# Side-chain changes in a minibinder against a Clostridium cupin protein

Target, a quercetin dioxygenase-like cupin family protein from Clostridium: MFCFNKDVEFEILDENTKRKVLVHDEKMMAVEVHFKKVTNNVETHSHIHDQLSYVLKGSFKFIVGDKSEIVREGDTIFMPSNIPHGCIVLEDNSIVYDVFTPERKDFLKNN

Starting design, a 73-residue helical minibinder: RSMSVAEQIFEEAERVYEAIAENKNISPELAERARDILEVAQYRLSEGSASEEDLESQLEVLEEILEELKKQQ

Backbone model:
């Protein structure tokens, strides 16, 4: 099954963050998250989904449980189910590509 | 003689970082954040990929950190 990025509209999450839900089915979901500006704080969260992230552009400080690292274009991060995690944006216009398994039903628009 | 605009912005960011780092009451988390910002800026400058716009944005965040620390005194 194919999802063409140019055909997907961004969902605005807040003043700094927008997201595209890309290809998905019940087993997994791909998401692209764009950040406009460097941030100076982080909010951590957790979810039942395993998450793989790939940095497409820019730089982040990723926090996974009690560990953290600076990651850049080409780097990958694995966030196991229910482990608190978050990121701090370290460069303007940073982009991360996230894969969740199973799919994030909460990212799907109702109706 | 001439330093690039990007190098000039980075030198200012270093000065602001040094002022942040001299604060004895700074939280470890905030100190690490300031260090991380400077580290990314330095990496891009050394790689030859630093943009003036990105460096200005990073400098602004460091300045905000410093101003917040001054308010806590």
């Amino acid at each position: 099954m194919f999802c063409f990025n140019k055909d997907v509209e961004f969902e605005i999450l807040d003043e700094n963050t927008k997201r595209k839900v890309l290809v998905h089915d019940e087993k997994m979901m791909a998401v692209e998250v764009h950040f406009k500006k460097v941030t100076n704080n982080v909010e951590t969260h957790s979810h039942i989904h395993d998450q793989l992230s790939y940095v497409l552009k820019g730089s982040f400080k990723f926090i996974v449980g009690d560990k953290s690292e600076i990651v850049r274009e080409g780097d990958t991060i694995f966030m196991p189910s229910n482990i608190p995690h978050g990121c701090i944006v370290l460069e303007d216009n940073s982009i991360v590509y996230d894969v969740f398994t199973p799919e994030r039903k909460d990212f799907l628009k109702n109706n | 003689r001439s330093m690039s605009v990007a190098e000039q912005i980075f030198e200012e960011a270093e000065r602001v970082y040094e002022a942040i780092a001299e604060n004895k009451n700074i939280s470890p988390e905030l100190a690490e954040r300031a260090r991380d910002i400077l580290e990314v800026a330095q990496y891009r400058l050394s790689e030859g990929s630093a943009s003036e716009e990105d460096l200005e944005s990073q400098l602004e965040v460091l300045e905000e950190i410093l101003e917040e620390l001054k308010k806590q005194q």

The target site combines strand residues, including Ser59, Lys61, Ile70, Arg72 and Ile88, with loop residues, including Lys37, Val38, Asn40, Glu73, Leu90, Glu91 and Asp92. The binder meets it with helices 2 and 3. All structures and binding effects described here are computed, not measured.

Every change is in the binder. Each candidate is built from and compared with the current lead, initially the starting design.

## Glu39Asp and Ser57Tyr

Per the model, binding after Glu39Asp and Ser57Tyr drops sharply relative to the current lead, which stays. No reliable pose emerges. In the lead, Glu39 lies against target Ile70 and Ser57 hydrogen-bonds to target Asp92. Aspartate may fall short, or tyrosine may crowd the loop.

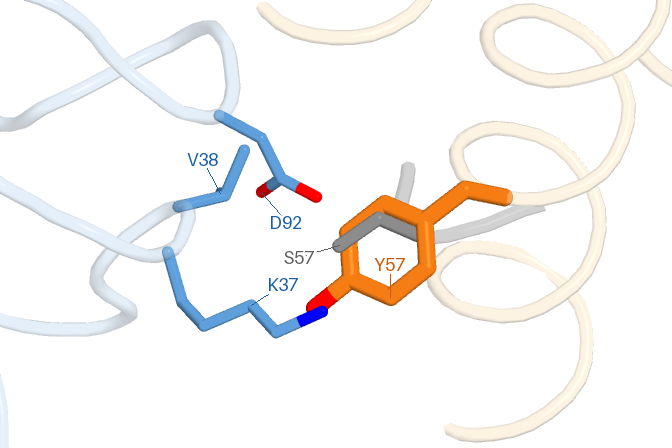
Ser57Tyr beside target Lys37, Val38 and Asp92, with the old side chain gray, the new one orange and target residues blue. Here and below, any dashes link polar atoms that lie close in one sampled model; the text goes by what most predictions agree on, which may be fewer bonds.

## Glu32Tyr and Arg44Leu

In the Glu32Tyr/Arg44Leu candidate, the predicted interaction is greatly weakened, with no dependable pose, and both changes are dropped. On helix 2, Glu32 forms a salt bridge with target Lys61, and Arg44 with target Glu73 and Glu91. Neutral replacements cannot supply either pairing.

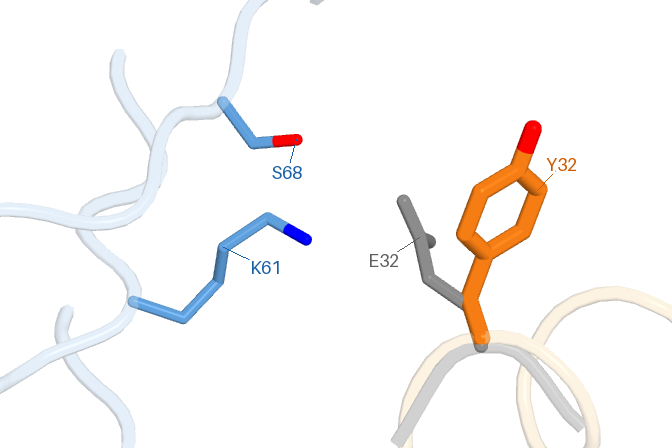
Glu32Tyr, laid onto the earlier pose, near target Lys61 and Ser68.

## Asp36Leu and Tyr43Ile

Asp36Leu with Tyr43Ile, set against the current lead, is predicted to bind much more weakly and is discarded. Its placement is uncertain. Leucine lacks the charge that pairs Asp36 with target Lys61, and isoleucine lacks the flat ring that Tyr43 rests on target Arg72. Either loss could matter.

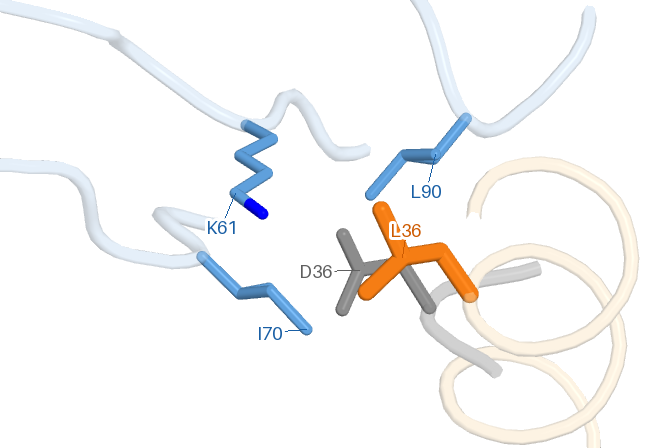
Asp36Leu with target Lys61, Ile70 and Leu90.

## Asp54Thr

With Asp54Thr, modelled binding moves upward, and this candidate becomes the lead. Asp54, on helix 3, sits near the like charges of target Glu91 and Asp92. Neutral threonine just grazes Glu91, so relief of repulsion is the likely benefit. Binder Gln58 also gains contact with Glu91, and Glu60 pairs with target Lys37, although Glu47 now approaches the target's acidic Glu73.

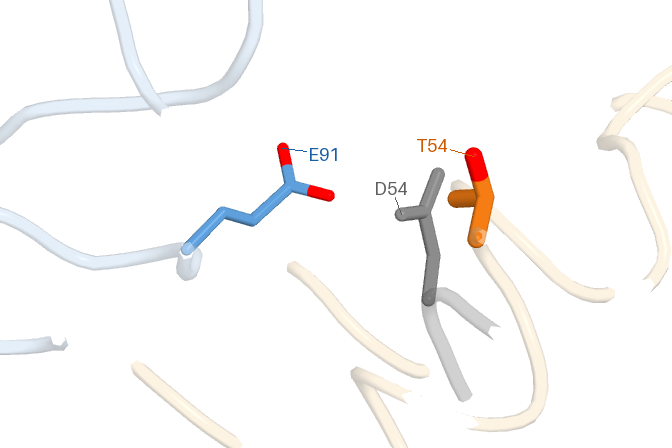
Asp54Thr beside target Glu91, with the old binder laid onto the new pose.

## Glu32Leu and Glu60Gln

Glu32Leu and Glu60Gln greatly weaken the computed interaction, so the Thr54 lead stands. Their salt bridges to target Lys61 and Lys37, respectively, disappear. The binder adopts a different pose, with Leu32 against target Asp66 and Gln60 making no lasting contact, suggesting that charge pairing helps position it.

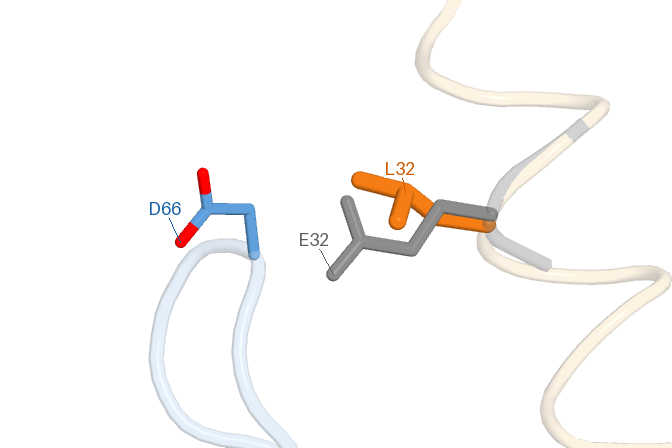
Glu32Leu near target Asp66, with the old binder laid onto the new pose.

## Asp36Tyr and Val40Met

Compared with the current lead, Asp36Tyr with Val40Met is expected to bind far more weakly and is set aside. No trustworthy pose is found. Binder Val40 normally nestles against target Ser59, Leu90 and Glu91, one helical turn from Asp36. Larger residues may overfill this patch, and tyrosine also forfeits the Lys61 salt bridge.

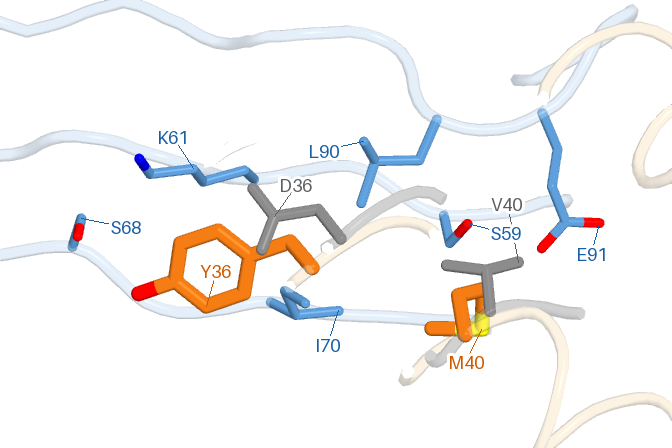
Asp36Tyr and Val40Met among target Ser59, Lys61, Ile70, Leu90 and Glu91.

## Val40Ala and Arg44Tyr

Per the model, Val40Ala and Arg44Tyr send binding steeply downward, and neither is kept. The binder has no well-defined placement. Alanine offers less nonpolar surface to target Leu90, while tyrosine cannot balance the charges of target Glu73 and Glu91.

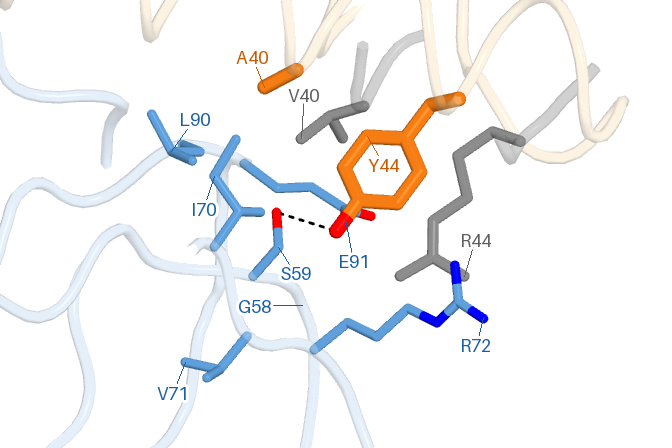
Val40Ala and Arg44Tyr near target Ser59, Ile70, Arg72, Leu90 and Glu91.

## Arg44His and Ser57Asn

In the Arg44His/Ser57Asn candidate, the predicted interaction is much weaker and the pose unresolved, leaving the lead unchanged. Histidine, shorter than arginine and mostly neutral, is a poor substitute at target Glu73 and Glu91. Asparagine can hydrogen-bond, but perhaps not in the geometry serine uses with target Asp92.

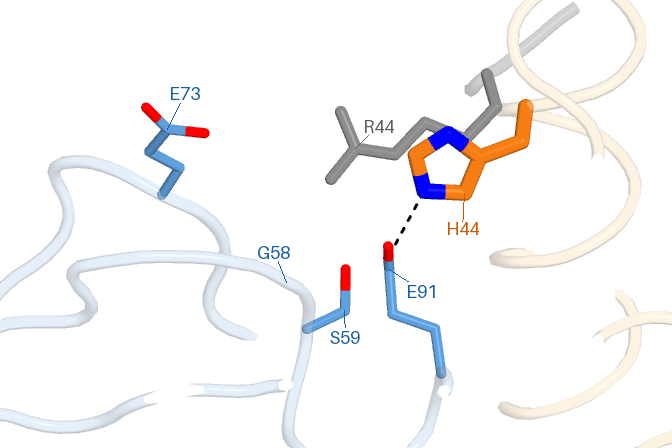
Arg44His with target Gly58, Ser59, Glu73 and Glu91.

## Asp36Gln

Asp36Gln, against the current lead, is predicted to bind far more weakly and is rejected. Glutamine still touches target Lys61, Ile70 and Leu90, but the salt bridge to Lys61 is gone. This single change points to the negative charge as important, which also fits the leucine and tyrosine candidates.

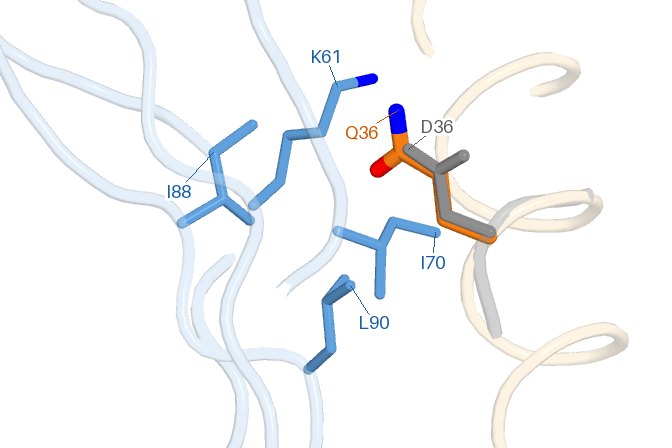
Asp36Gln with target Lys61, Ile70, Ile88 and Leu90.

## Glu32Phe and Arg33His

After Glu32Phe and Arg33His, modelled binding falls far below that of the lead, which is retained. In an altered pose, Phe32 trades the Lys61 salt bridge for contact with target Ile63, Asp66 and Lys67. His33 hydrogen-bonds to target Asn41, whereas arginine lay against Asn40. These new contacts apparently do not compensate.

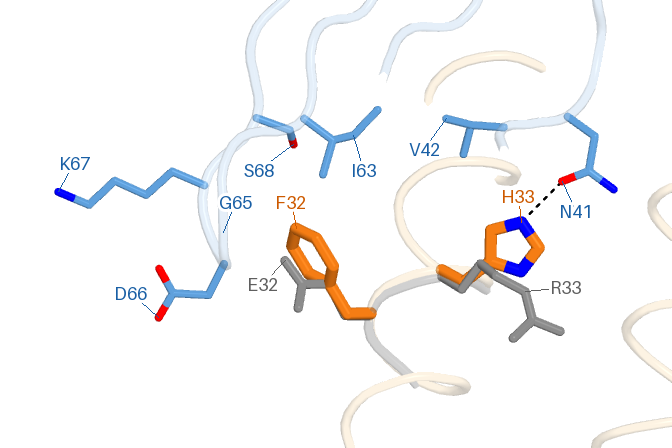
Glu32Phe and Arg33His near target Asn41, Ile63, Asp66 and Lys67, with the old binder laid onto the new pose.

## Glu47His and Glu64Leu

With Glu47His and Glu64Leu, the computed interaction is severely weakened, no convincing pose remains, and the pair is dropped. In the lead, Glu47 is near the like charge of target Glu73, and Glu64 only brushes target Lys37. These contacts do not explain so large a loss.

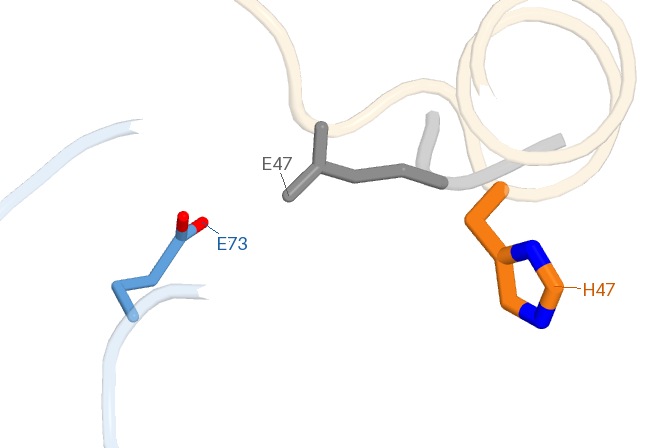
Glu47His, laid onto the earlier pose, near target Glu73.

## Val5Thr and Arg33Asn

Relative to the current lead, Val5Thr with Arg33Asn is predicted to bind more tightly, and both are carried forward. Position 5, on helix 1, has no persistent target contact before or after. Asn33 keeps arginine's contact with target Asn40 and adds Ile88.

The shorter side chain may let helix 2 settle, since binder Ile37 now meets target Val38 and binder Val40 meets Ile70. Thr54 rests on target Glu91 as Gln58 leaves it. Glu47 withdraws from target Glu73, and the Glu60 salt bridge is lost, so that bridge appears dispensable.

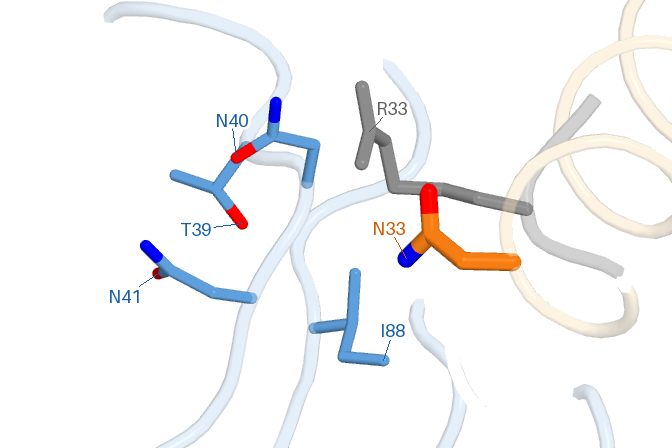
Arg33Asn with target Thr39, Asn40, Asn41 and Ile88.

## Asn33Arg and Thr54Asp

Per the model, binding after the reversions Asn33Arg and Thr54Asp declines sharply, so Asn33 and Thr54 stay. Arg33 hydrogen-bonds to the backbone of target Asn40 but loses Ile88, and Asp54 again faces target Glu91 and Asp92. Contacts with target Val38, Ile70 and Lys37 from binder Ile37, Val40 and Ser57, respectively, also lapse. Thr5 is still present and evidently cannot sustain the gains alone.

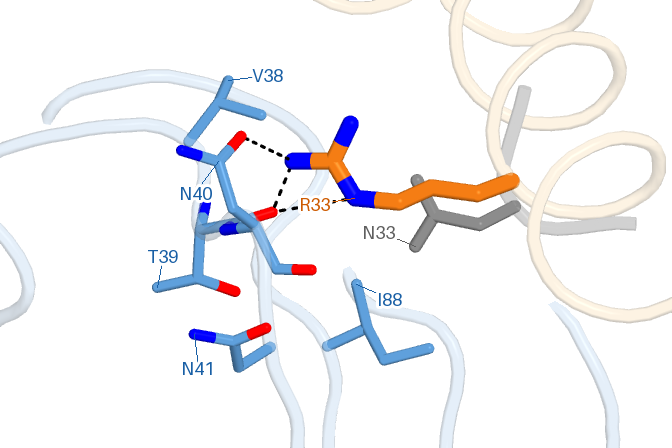
Asn33Arg with target Val38, Thr39, Asn40, Asn41 and Ile88.

## Ser46Asp and Gln72Met

In the Ser46Asp/Gln72Met candidate, the predicted interaction is strengthened, making it the new lead. Neither position, on helices 2 and 3 respectively, steadily touches the target before or after. Binder Val40 loses target Ile70, and Glu47 returns toward target Glu73. The contacts do not account for the gain.

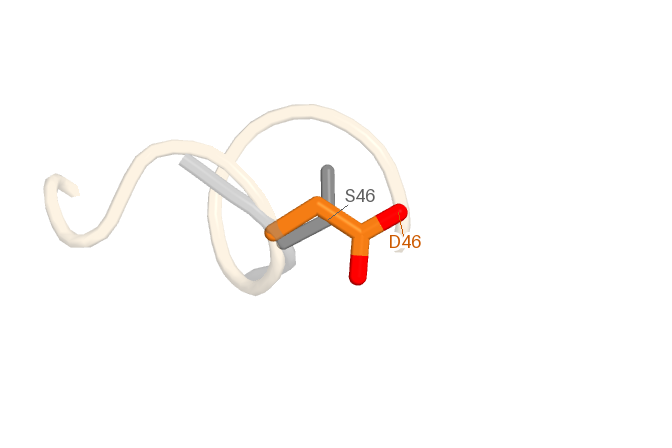
Ser46Asp, with no target residue close enough to draw.

## Glu53Ser and Glu63Lys

Set against the current lead, Glu53Ser with Glu63Lys is expected to bind more weakly and is not adopted. Ser53 replaces a like-charge approach to target Asp92 with a hydrogen bond, and Thr54 bonds to that residue's backbone. Position 63 stays off the interface. However, binder Ile37 and Ile65 lose target Val38 and Asn40, respectively, which may outweigh the local benefit.

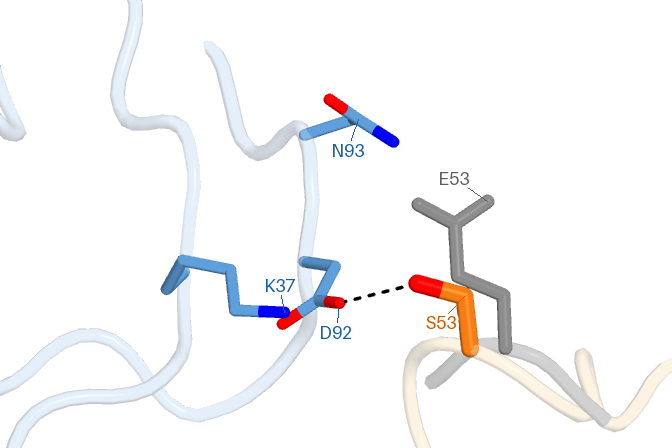
Glu53Ser with target Lys37, Asp92 and Asn93.

## Tyr43Val and Arg44Pro

Modelled binding moves far downward after Tyr43Val and Arg44Pro, and the lead holds. Valine loses the ring's contact with target Arg72. Proline gives up the salt bridges to target Glu73 and Glu91, scarcely reaches Glu91, and may distort helix 2.

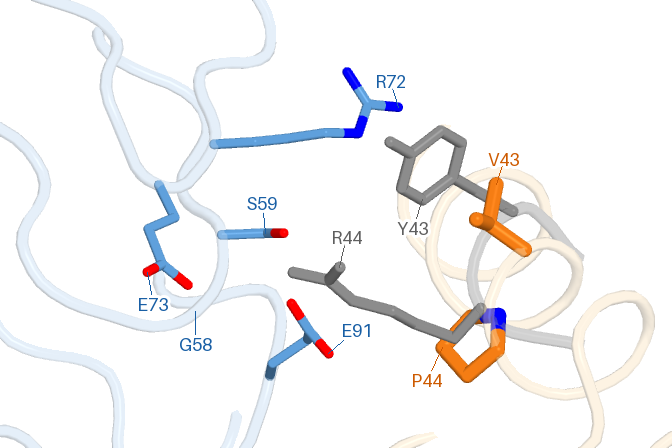
Tyr43Val and Arg44Pro near target Ser59, Arg72, Glu73 and Glu91.

## Gln8Arg and Glu18Asp

With Gln8Arg and Glu18Asp, the computed interaction is weakened, and neither is retained. Both helix 1 positions lack steady target contacts throughout, so the effect is presumably indirect. Binder Glu53 gains contacts with target Asp92 and Asn93, and binder Val40 regains Ile70, but Ile37 and Ile65 again lose their hold on the target's Val38 and Asn40.

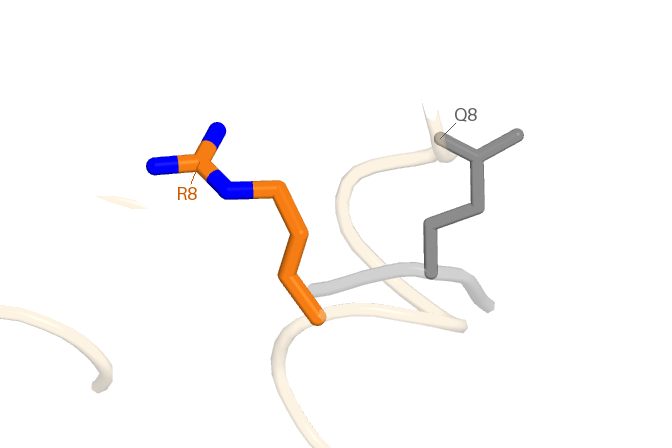
Gln8Arg, with the old binder laid onto the new pose and no target residue close enough to draw.

## Final design

The best design carries Val5Thr, Arg33Asn, Ser46Asp, Asp54Thr and Gln72Met. It is predicted to bind far better than the start, with a confidently modelled interface.

Final sequence: RSMSTAEQIFEEAERVYEAIAENKNISPELAENARDILEVAQYRLDEGSASEETLESQLEVLEEILEELKKMQ

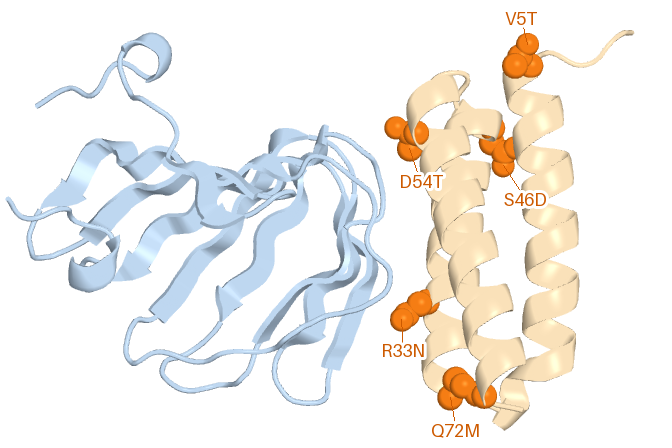
The final complex, with the target pale blue, the binder pale orange and side chains differing from the start as orange spheres.

## What the target wants from a binder

The predictions favor matched charges along helix 2: Glu32 and Asp36 against target Lys61, and Arg44 against target Glu73 and Glu91. The evidence is most direct for Asp36, since positions 32 and 44 change only alongside others.

Around these, the modelled interface favors compact, close-fitting side chains. Binder Val40 sits on target Leu90, Ile37 and Val61 on target Val38, and Ile65 on target Asn40. Binder Asn33 touches target Ile88 and hydrogen-bonds to the Asn40 backbone, while the Tyr43 ring covers target Arg72.

Along the target's Leu90–Asp92 loop, the predictions favor neutral polar residues: Thr54, with Ser57 and Gln58 providing hydrogen bonds. They argue against aspartate at 54, replacing the helix 2 salt bridges with neutral residues, and proline at 44. Removing like charges is no guarantee of improvement, as the candidates altering Glu47 and Glu53 show, and even changes away from the interface can shift predicted binding in either direction.